The target is a DsrE family protein from Bacteroidota: MKNIKLLLLFVLLATSTNLFAQKKQHKIVFQFTNANDTMQQKAFVKQLENLTEYWPKAKYEVVLYNQGIELLMITNTFYLERLTALKNKGVQFLICENTLKNRKLSKDIFVKELVAYIPAGIAEIVEKQEQGWSYIKGGF

The starting binder is a 69-residue minibinder: NLEEDEQDFRQYIRNVLRLIRQKKKRIRQSGGDGDEDDEYQIRQLEKQFERNAQAMYRQIQRQRQQQQQ

Here is the predicted structure of the unmutated complex.
Amino acid sequence: MKNIKLLLLFVLLATSTNLFAQKKQHKIVFQFTNANDTMQQKAFVKQLENLTEYWPKAKYEVVLYNQGIELLMITNTFYLERLTALKNKGVQFLICENTLKNRKLSKDIFVKELVAYIPAGIAEIVEKQEQGWSYIKGGF
Amino acid sequence: NLEEDEQDFRQYIRNVLRLIRQKKKRIRQSGGDGDEDDEYQIRQLEKQFERNAQAMYRQIQRQRQQQQQ
Repeated sequence: MKNIKLLLLFVLLATSTNLFAQKKQHKIVFQFTNANDTMQQKAFVKQLENLTEYWPKAKYEVVLYNQGIELLMITNTFYLERLTALKNKGVQFLICENTLKNRKLSKDIFVKELVAYIPAGIAEIVEKQEQGWSYIKGGF
Repeated sequence: NLEEDEQDFRQYIRNVLRLIRQKKKRIRQSGGDGDEDDEYQIRQLEKQFERNAQAMYRQIQRQRQQQQQ
């Protein structure tokens, strides 16, 4: 082996790239569009609880549009304590502003402490997938 | 199960009532009676709550009748 130093450097570089390839932080964007049914709300809350328990350090976004915005409406949120616990674990609940415009709804109808707003729900889902987030349809 | 659904329903009622009272309190603190849009939004929330609560109550009563068969 006339170039043992060069061979050792190549082995070190190869092993270093393998170590970095083994680490992945999960990032998940949920689409949720139907909170009118309490069974849909219960199923979705359970999905979030299962995943946040399985991957407690992952990043979670929930994009709410169409009838999904009703998950966190004051009058339609049936699992407020569980949703609050999920928010405290870092789950972000994002309300689509285009849905609010189309339905002529005020932001005042939502549980203020739990929600944030984005301009377009579908665009957020596309942008997150382009950023390497995994997509899940929320509920069943 | 029915027992869990009944507990979820009672918790929902308490939560909605608390949230509506908090909203009314913020409106009073921001300048008295508030404007007409704030009062209209409160009335709409209360009406929707009443409809949702009645619908859930009827669903729970149907489940009780099925369990008694």

Two binder helices lie against the target's I74–E81 stretch and its D108 and I109. All structures here are modelled, so every effect on binding is a prediction.

## L45M

Problem: Binder L45, in helix 2, rests on target T75 and I109. Where does L45M land relative to the starting design?

Solution: Above it in predicted binding, so it becomes the parent, the design later swaps build on. M45 keeps the same partners; its flexible chain may fit them better.

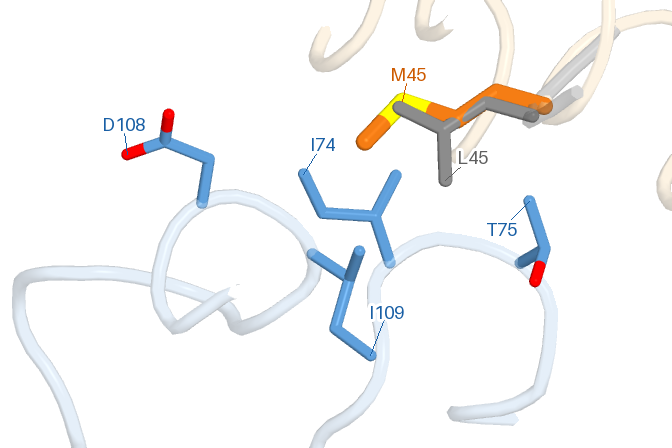
L45M near target I74, T75, D108 and I109, with the old side chain gray, the new orange and the target blue. Throughout, dashed lines are the polar contacts of just the one model drawn; the text counts only contacts that most of the models share.

## V16M, M56L

Problem: Binder V16, in helix 1, grazes target I74 and T75, while M56 leans on F78. Could V16M and M56L boost affinity?

Solution: No, predicted binding falls sharply, with no reliable pose. Position 16 may lack room, though either swap could be responsible.

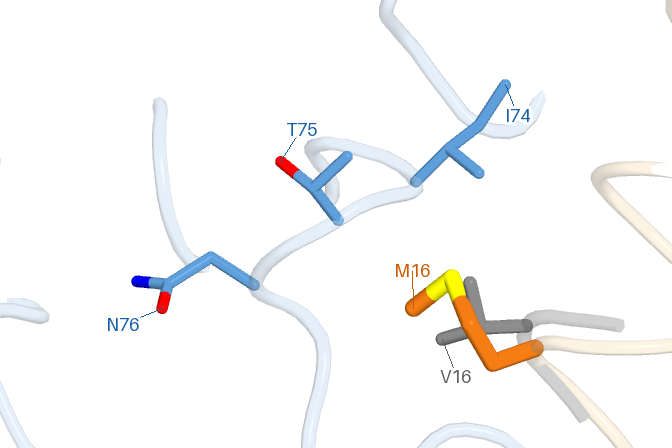
V16M near target I74, T75 and N76.

## Y12W, N52D

Problem: Binder Y12 and N52 hydrogen-bond to the target's T75 backbone, and Y12 lies against T75 and F78. Do Y12W and N52D make the binder less effective?

Solution: No, it is predicted to be about equally effective, and the parent stays. W12 keeps the backbone bond and F78 contact, while D52 disengages. New bonds to Y79 and E81 may compensate.

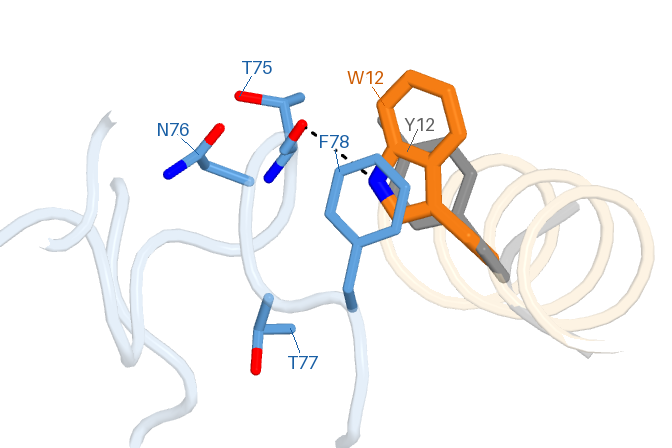
Y12W beside target T75 through F78.

## Q11L, K25R, R26E

Problem: In binder helix 1, Q11 brushes target E81, R26 brushes E113, and K25 has no lasting partner. Where does a variant with Q11L, K25R and R26E land?

Solution: Above the parent in the predictions, and all three carry forward. E26 forms a salt bridge with target K112, and binder R14 with E81. Charge pairing may explain the gain, though no swap is isolated.

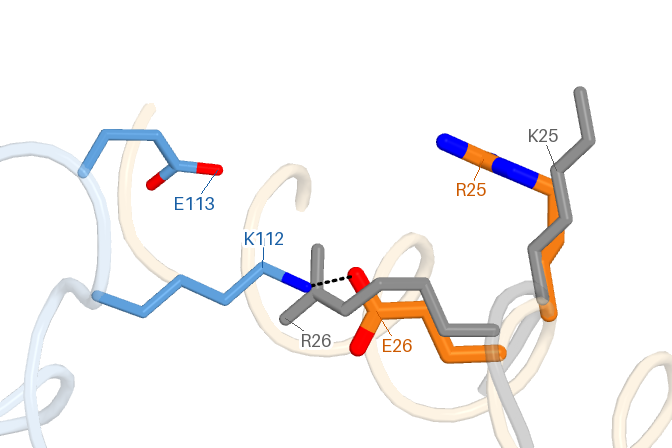
R26E and K25R, with target K112 and E113.

## Q41L, F49Q

Problem: In binder helix 2, Q41 skims target S106 and I109, and F49 skims T75. Could Q41L and F49Q strengthen binding?

Solution: Yes, predicted binding improves, and both are kept. The new side chains make only light contact, but binder D8 gains bonds to target K42 and Y79, and L19 meets L80. The benefit may be indirect.

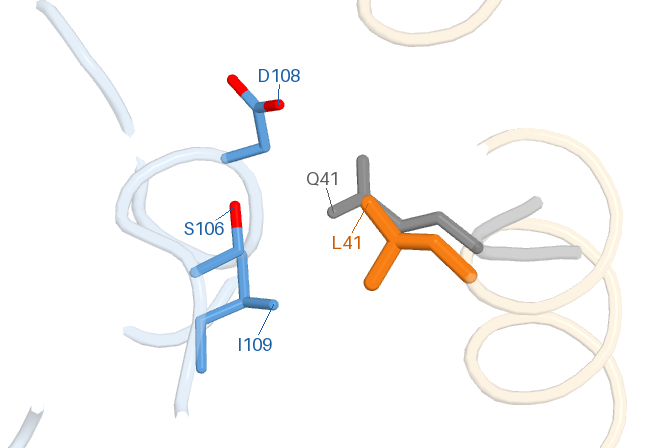
Q41L near target S106, D108 and I109.

## D5T, E26L, Q49M

Problem: Binder D5 grazes target K42, Q49 grazes T75, and E26 now sits near the similarly charged E113. Do D5T, E26L and Q49M weaken binding?

Solution: Yes, binding is predicted to weaken. None of the new residues holds a contact, and binder K23 loses its salt bridge to target D108. Removing acids near the target's lysines may outweigh any relief from repulsion.

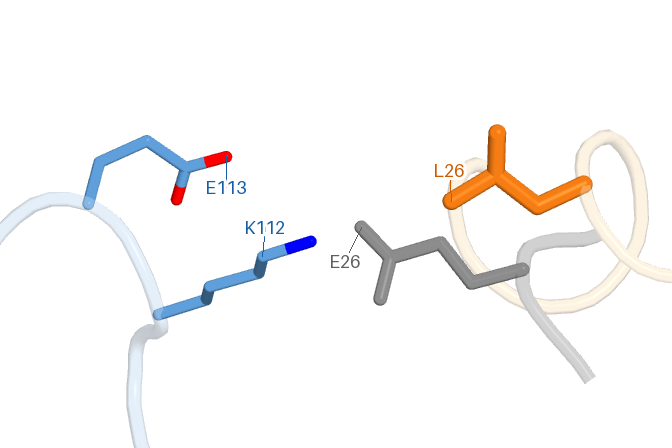
E26L near target K112 and E113.

## L41W

Problem: Binder L41 lightly touches target D108 and I109. Where does L41W land?

Solution: Below the parent in predicted binding. W41 presses against target L105, S106 and I109, and further contacts appear elsewhere. These do not explain the drop; the bulky ring may fit awkwardly.

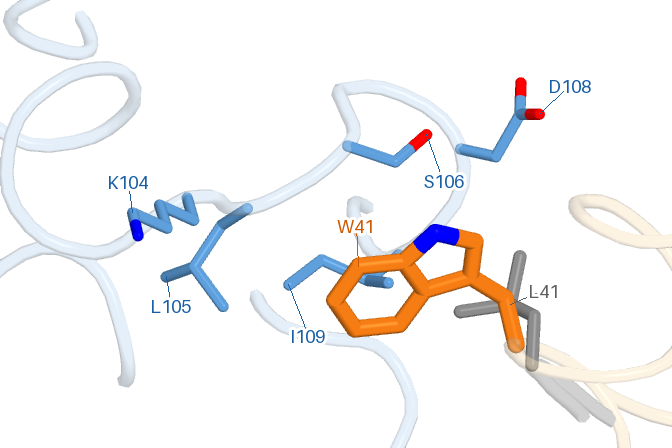
L41W among target K104, L105, S106, D108 and I109.

## E4L, L11I, N15V, E26M

Problem: Binder E4 pairs with target K42, L11 brushes E81, and E26 lies near E113. N15 rests on L80 and hydrogen-bonds to E81. Could E4L, L11I, N15V and E26M raise affinity?

Solution: No, predicted binding drops steeply, leaving no dependable pose. Leucine and valine cannot supply the polar bonds of E4 and N15, a plausible cause.

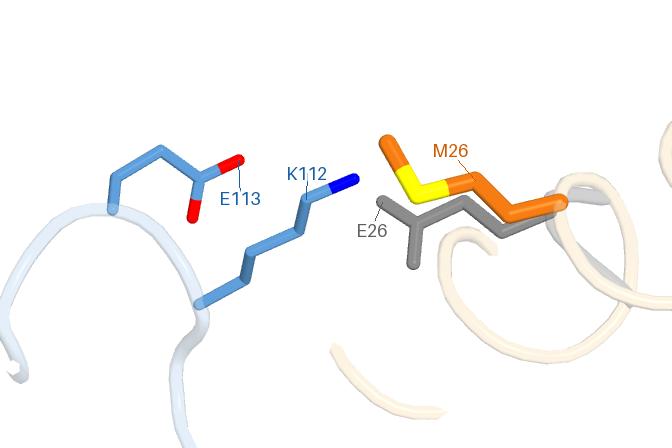
E26M overlaid on the parent's pose, near target K112 and E113.

## Y12T, V16F, L19F

Problem: Binder Y12 grips target T75 and F78, V16 grazes I74 and T75, and L19 covers I74 and L80. Do Y12T, V16F and L19F impair binding?

Solution: Yes, severely in the prediction, with no trustworthy pose. Losing one ring and adding two nearby probably spoils the fit around I74 and T75.

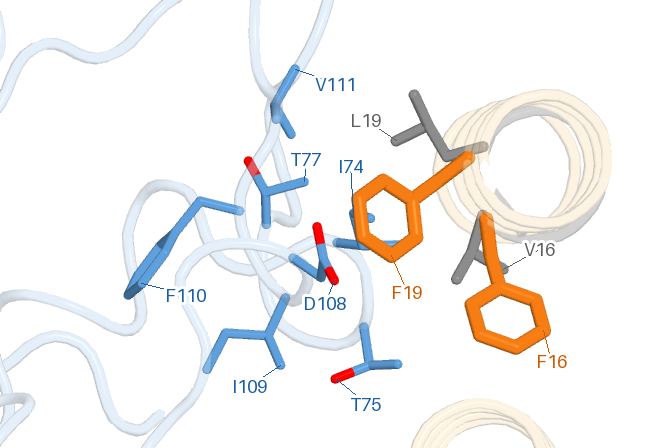
L19F and V16F overlaid on the parent's pose, near target I74, T75, T77 and D108 through V111.

## L19H, I20L, K23L, N52T

Problem: Binder L19, K23 and, faintly, I20 touch target I74. K23 also bonds to D108, and N52 to T75 and N76. Where do L19H, I20L, K23L and N52T land together?

Solution: Far below the parent in predicted binding, without a credible pose. Disturbing polar contacts on both helices at once may be too much.

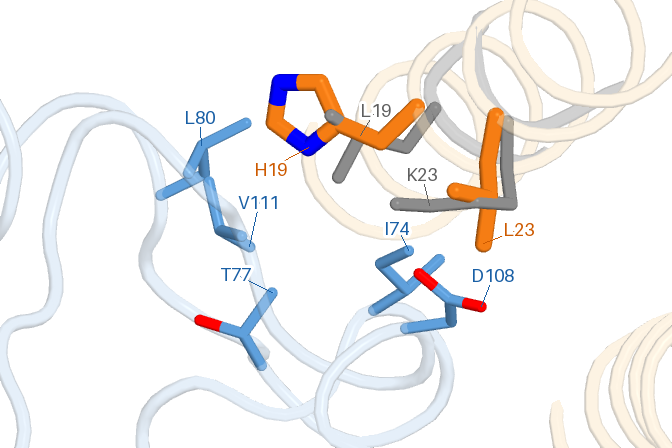
L19H and K23L overlaid on the parent's pose, near target I74, T77, L80, D108 and V111.

## L19H, M56F

Problem: Binder L19 sits on target I74 and L80, and M56 on F78. Could L19H and M56F improve affinity?

Solution: No, predicted binding is much poorer. F56 reaches target T38 as well as F78, but H19 misses L80, and binder D8 and K23 lose bonds. Polar histidine may suit this greasy patch poorly in this parent.

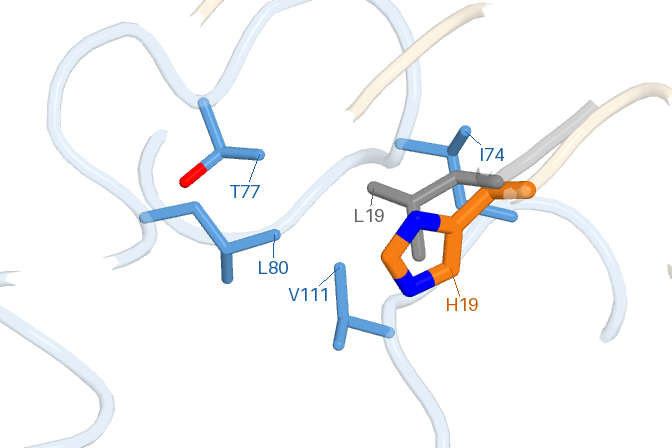
L19H near target I74, T77, L80 and V111.

## K23L, Q49F, M56F, Q59E

Problem: Binder K23 touches target I74 and bonds to D108, Q49 skims T75, M56 meets F78, and Q59 has no steady partner. Do K23L, Q49F, M56F and Q59E reduce binding?

Solution: No, predicted binding rises, and this becomes the parent. L23 rests on D108, F56 spans T38 and F78, and E59 and the restored F49 make glancing contact. Binder L11, Y12 and V16 gain packing, which may outweigh lost salt bridges to K42 and D108. The credit is shared.

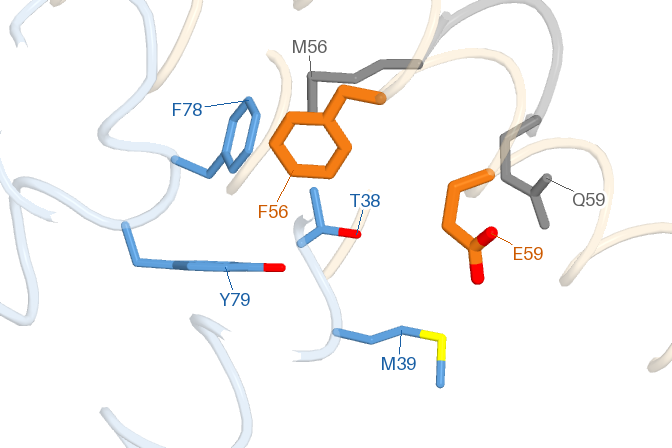
M56F and Q59E near target T38, M39, F78 and Y79.

## L19H, R58E, Q63L

Problem: Binder L19 now leans only on target I74, while R58 and Q63 hold no contact. Where does a variant with L19H, R58E and Q63L land?

Solution: About level in predicted binding, so the parent stands. H19 keeps I74 and hydrogen-bonds to target E113; E58 and L63 stay unengaged. That bond may offset histidine's polarity, suggesting its effect depends on context.

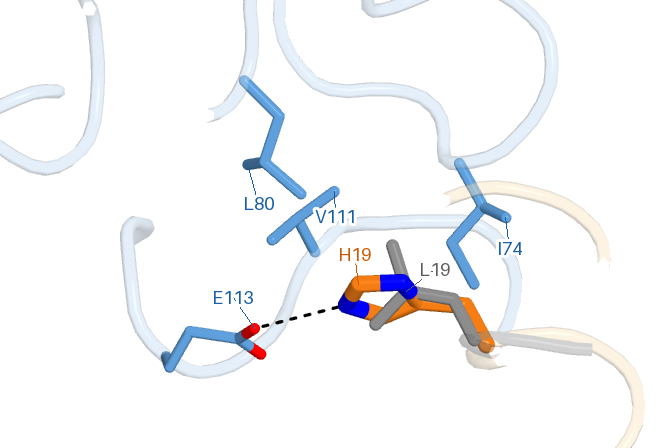
L19H near target I74, L80, V111 and E113.

## D5E, Y12R, N15Q, L41K

Problem: Binder D5 pairs with target K42, Y12 covers T75, T77 and F78, N15 holds L80 and E81, and L41 meets I109. Could D5E, Y12R, N15Q and L41K tighten binding?

Solution: No, predicted binding collapses, and no convincing pose emerges. Charged side chains at 12 and 41 probably suit these packing sites badly.

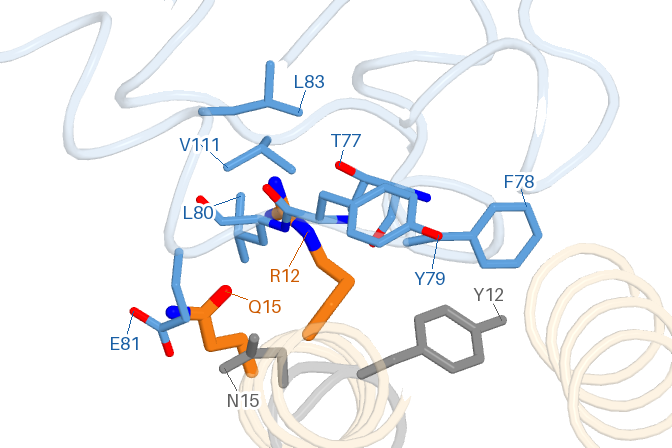
Y12R and N15Q overlaid on the parent's pose, near target T77 through E81, L83 and V111.

## D35E

Problem: Binder D35, in the loop between the helices, has no stable target contact. Does D35E make the binder less effective?

Solution: No, predicted binding is about the same, and the parent stays. E35 keeps the charge and likewise finds no partner.

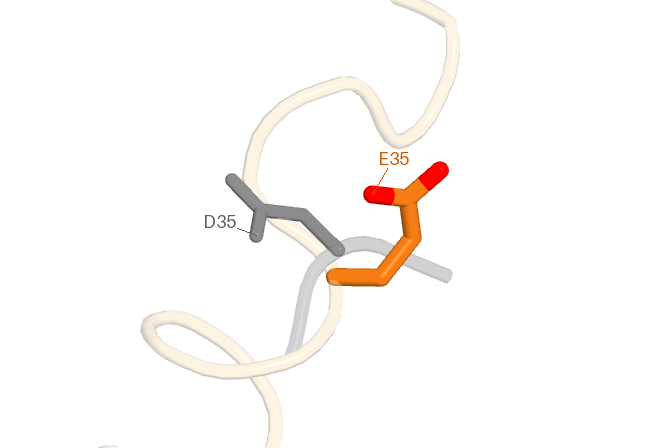
D35E, with no target residue close enough to draw.

## N15Y, L41N, N52S, F56W

Problem: Binder N15 contacts target L80 and E81, and L41 contacts I109. N52 bonds to T75 and N76, and F56 covers T38 and F78. Where do N15Y, L41N, N52S and F56W land together?

Solution: Far below the parent in the predictions, with the pose unresolved. Larger rings may crowd the interface, while serine may fall short of asparagine's partners.

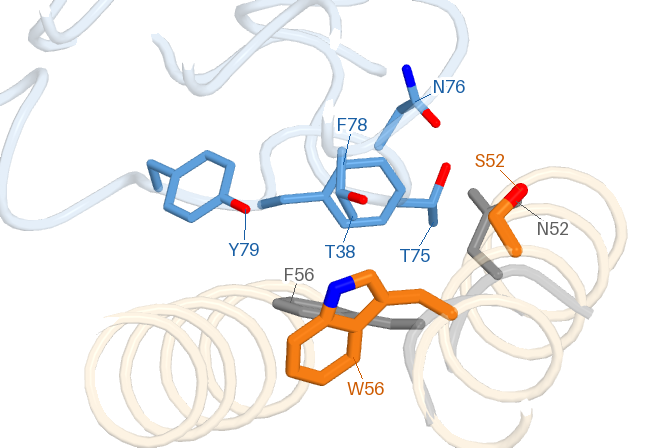
F56W and N52S overlaid on the parent's pose, near target T38, T75, N76, F78 and Y79.

## N15I, I20L, F56Y

Problem: Binder N15 bonds to target E81, I20 grazes I74, and F56 lies on T38 and F78. Could N15I, I20L and F56Y boost affinity?

Solution: No, predicted binding is far weaker, with no reliable pose. Every variant replacing N15 fares this way, suggesting its compact amide matters, though it never changes alone.

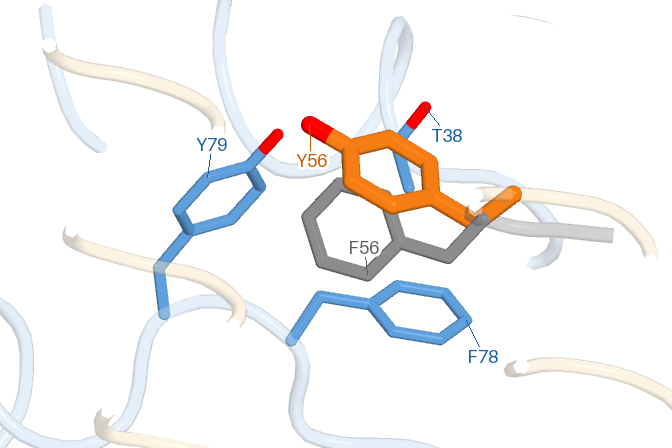
F56Y overlaid on the parent's pose, near target T38, F78 and Y79.

## E26N, L41Y, M45Q

Problem: Binder E26 pairs with target K112, L41 touches I109, and M45 nestles against I74, T75 and I109. Do E26N, L41Y and M45Q weaken binding?

Solution: Yes, predicted binding declines. Y41 keeps I109 and hydrogen-bonds to D108, but N26 and Q45 make only faint contact. The lost salt bridge and nonpolar packing probably outweigh that bond.

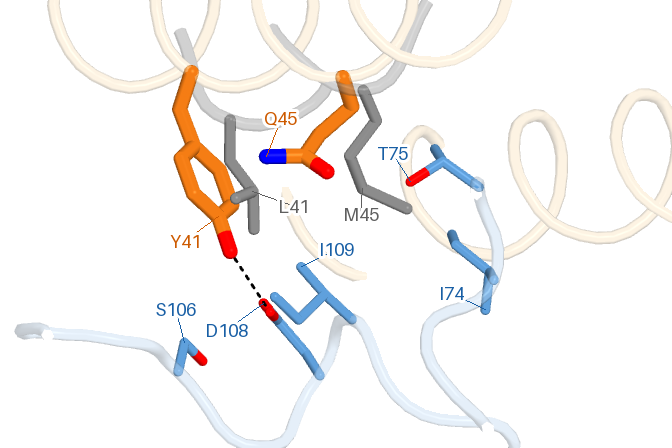
L41Y and M45Q near target I74, T75, S106, D108 and I109.

## What this target wants

The best design is the parent produced by K23L, Q49F, M56F and Q59E: NLEEDEQDFRLYIRNVLRLIRQLKREIRQSGGDGDEDDEYLIRQMEKQFERNAQAFYREIQRQRQQQQQ

It also carries Q11L, K25R, R26E, Q41L and L45M. Its modelled interface is confident, and its predicted binding far exceeds the starting design's.

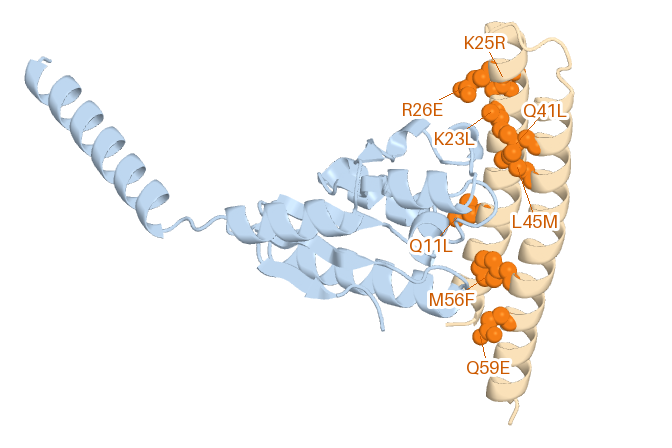
The final complex, with the target pale blue, the binder pale orange and side chains that differ from the start as orange spheres.

The predictions favor nonpolar cover for target I74, T75 and I109, supplied by binder V16, L19, L41 and M45. They favor an aromatic residue at binder 12 and phenylalanine at 56, both against target F78. Binder N15 supplies a hydrogen bond to E81, and N52 bonds to T75 and N76, although N52 is replaceable in one variant. At the edges, binder acids at 5 and 26 complement target K42 and K112.

The predictions disfavor tryptophan at binder 41 despite its added contacts. With less certainty, since these swaps come in groups, they argue against enlarging V16, replacing N15, giving up the ring at 12, or making 45 polar.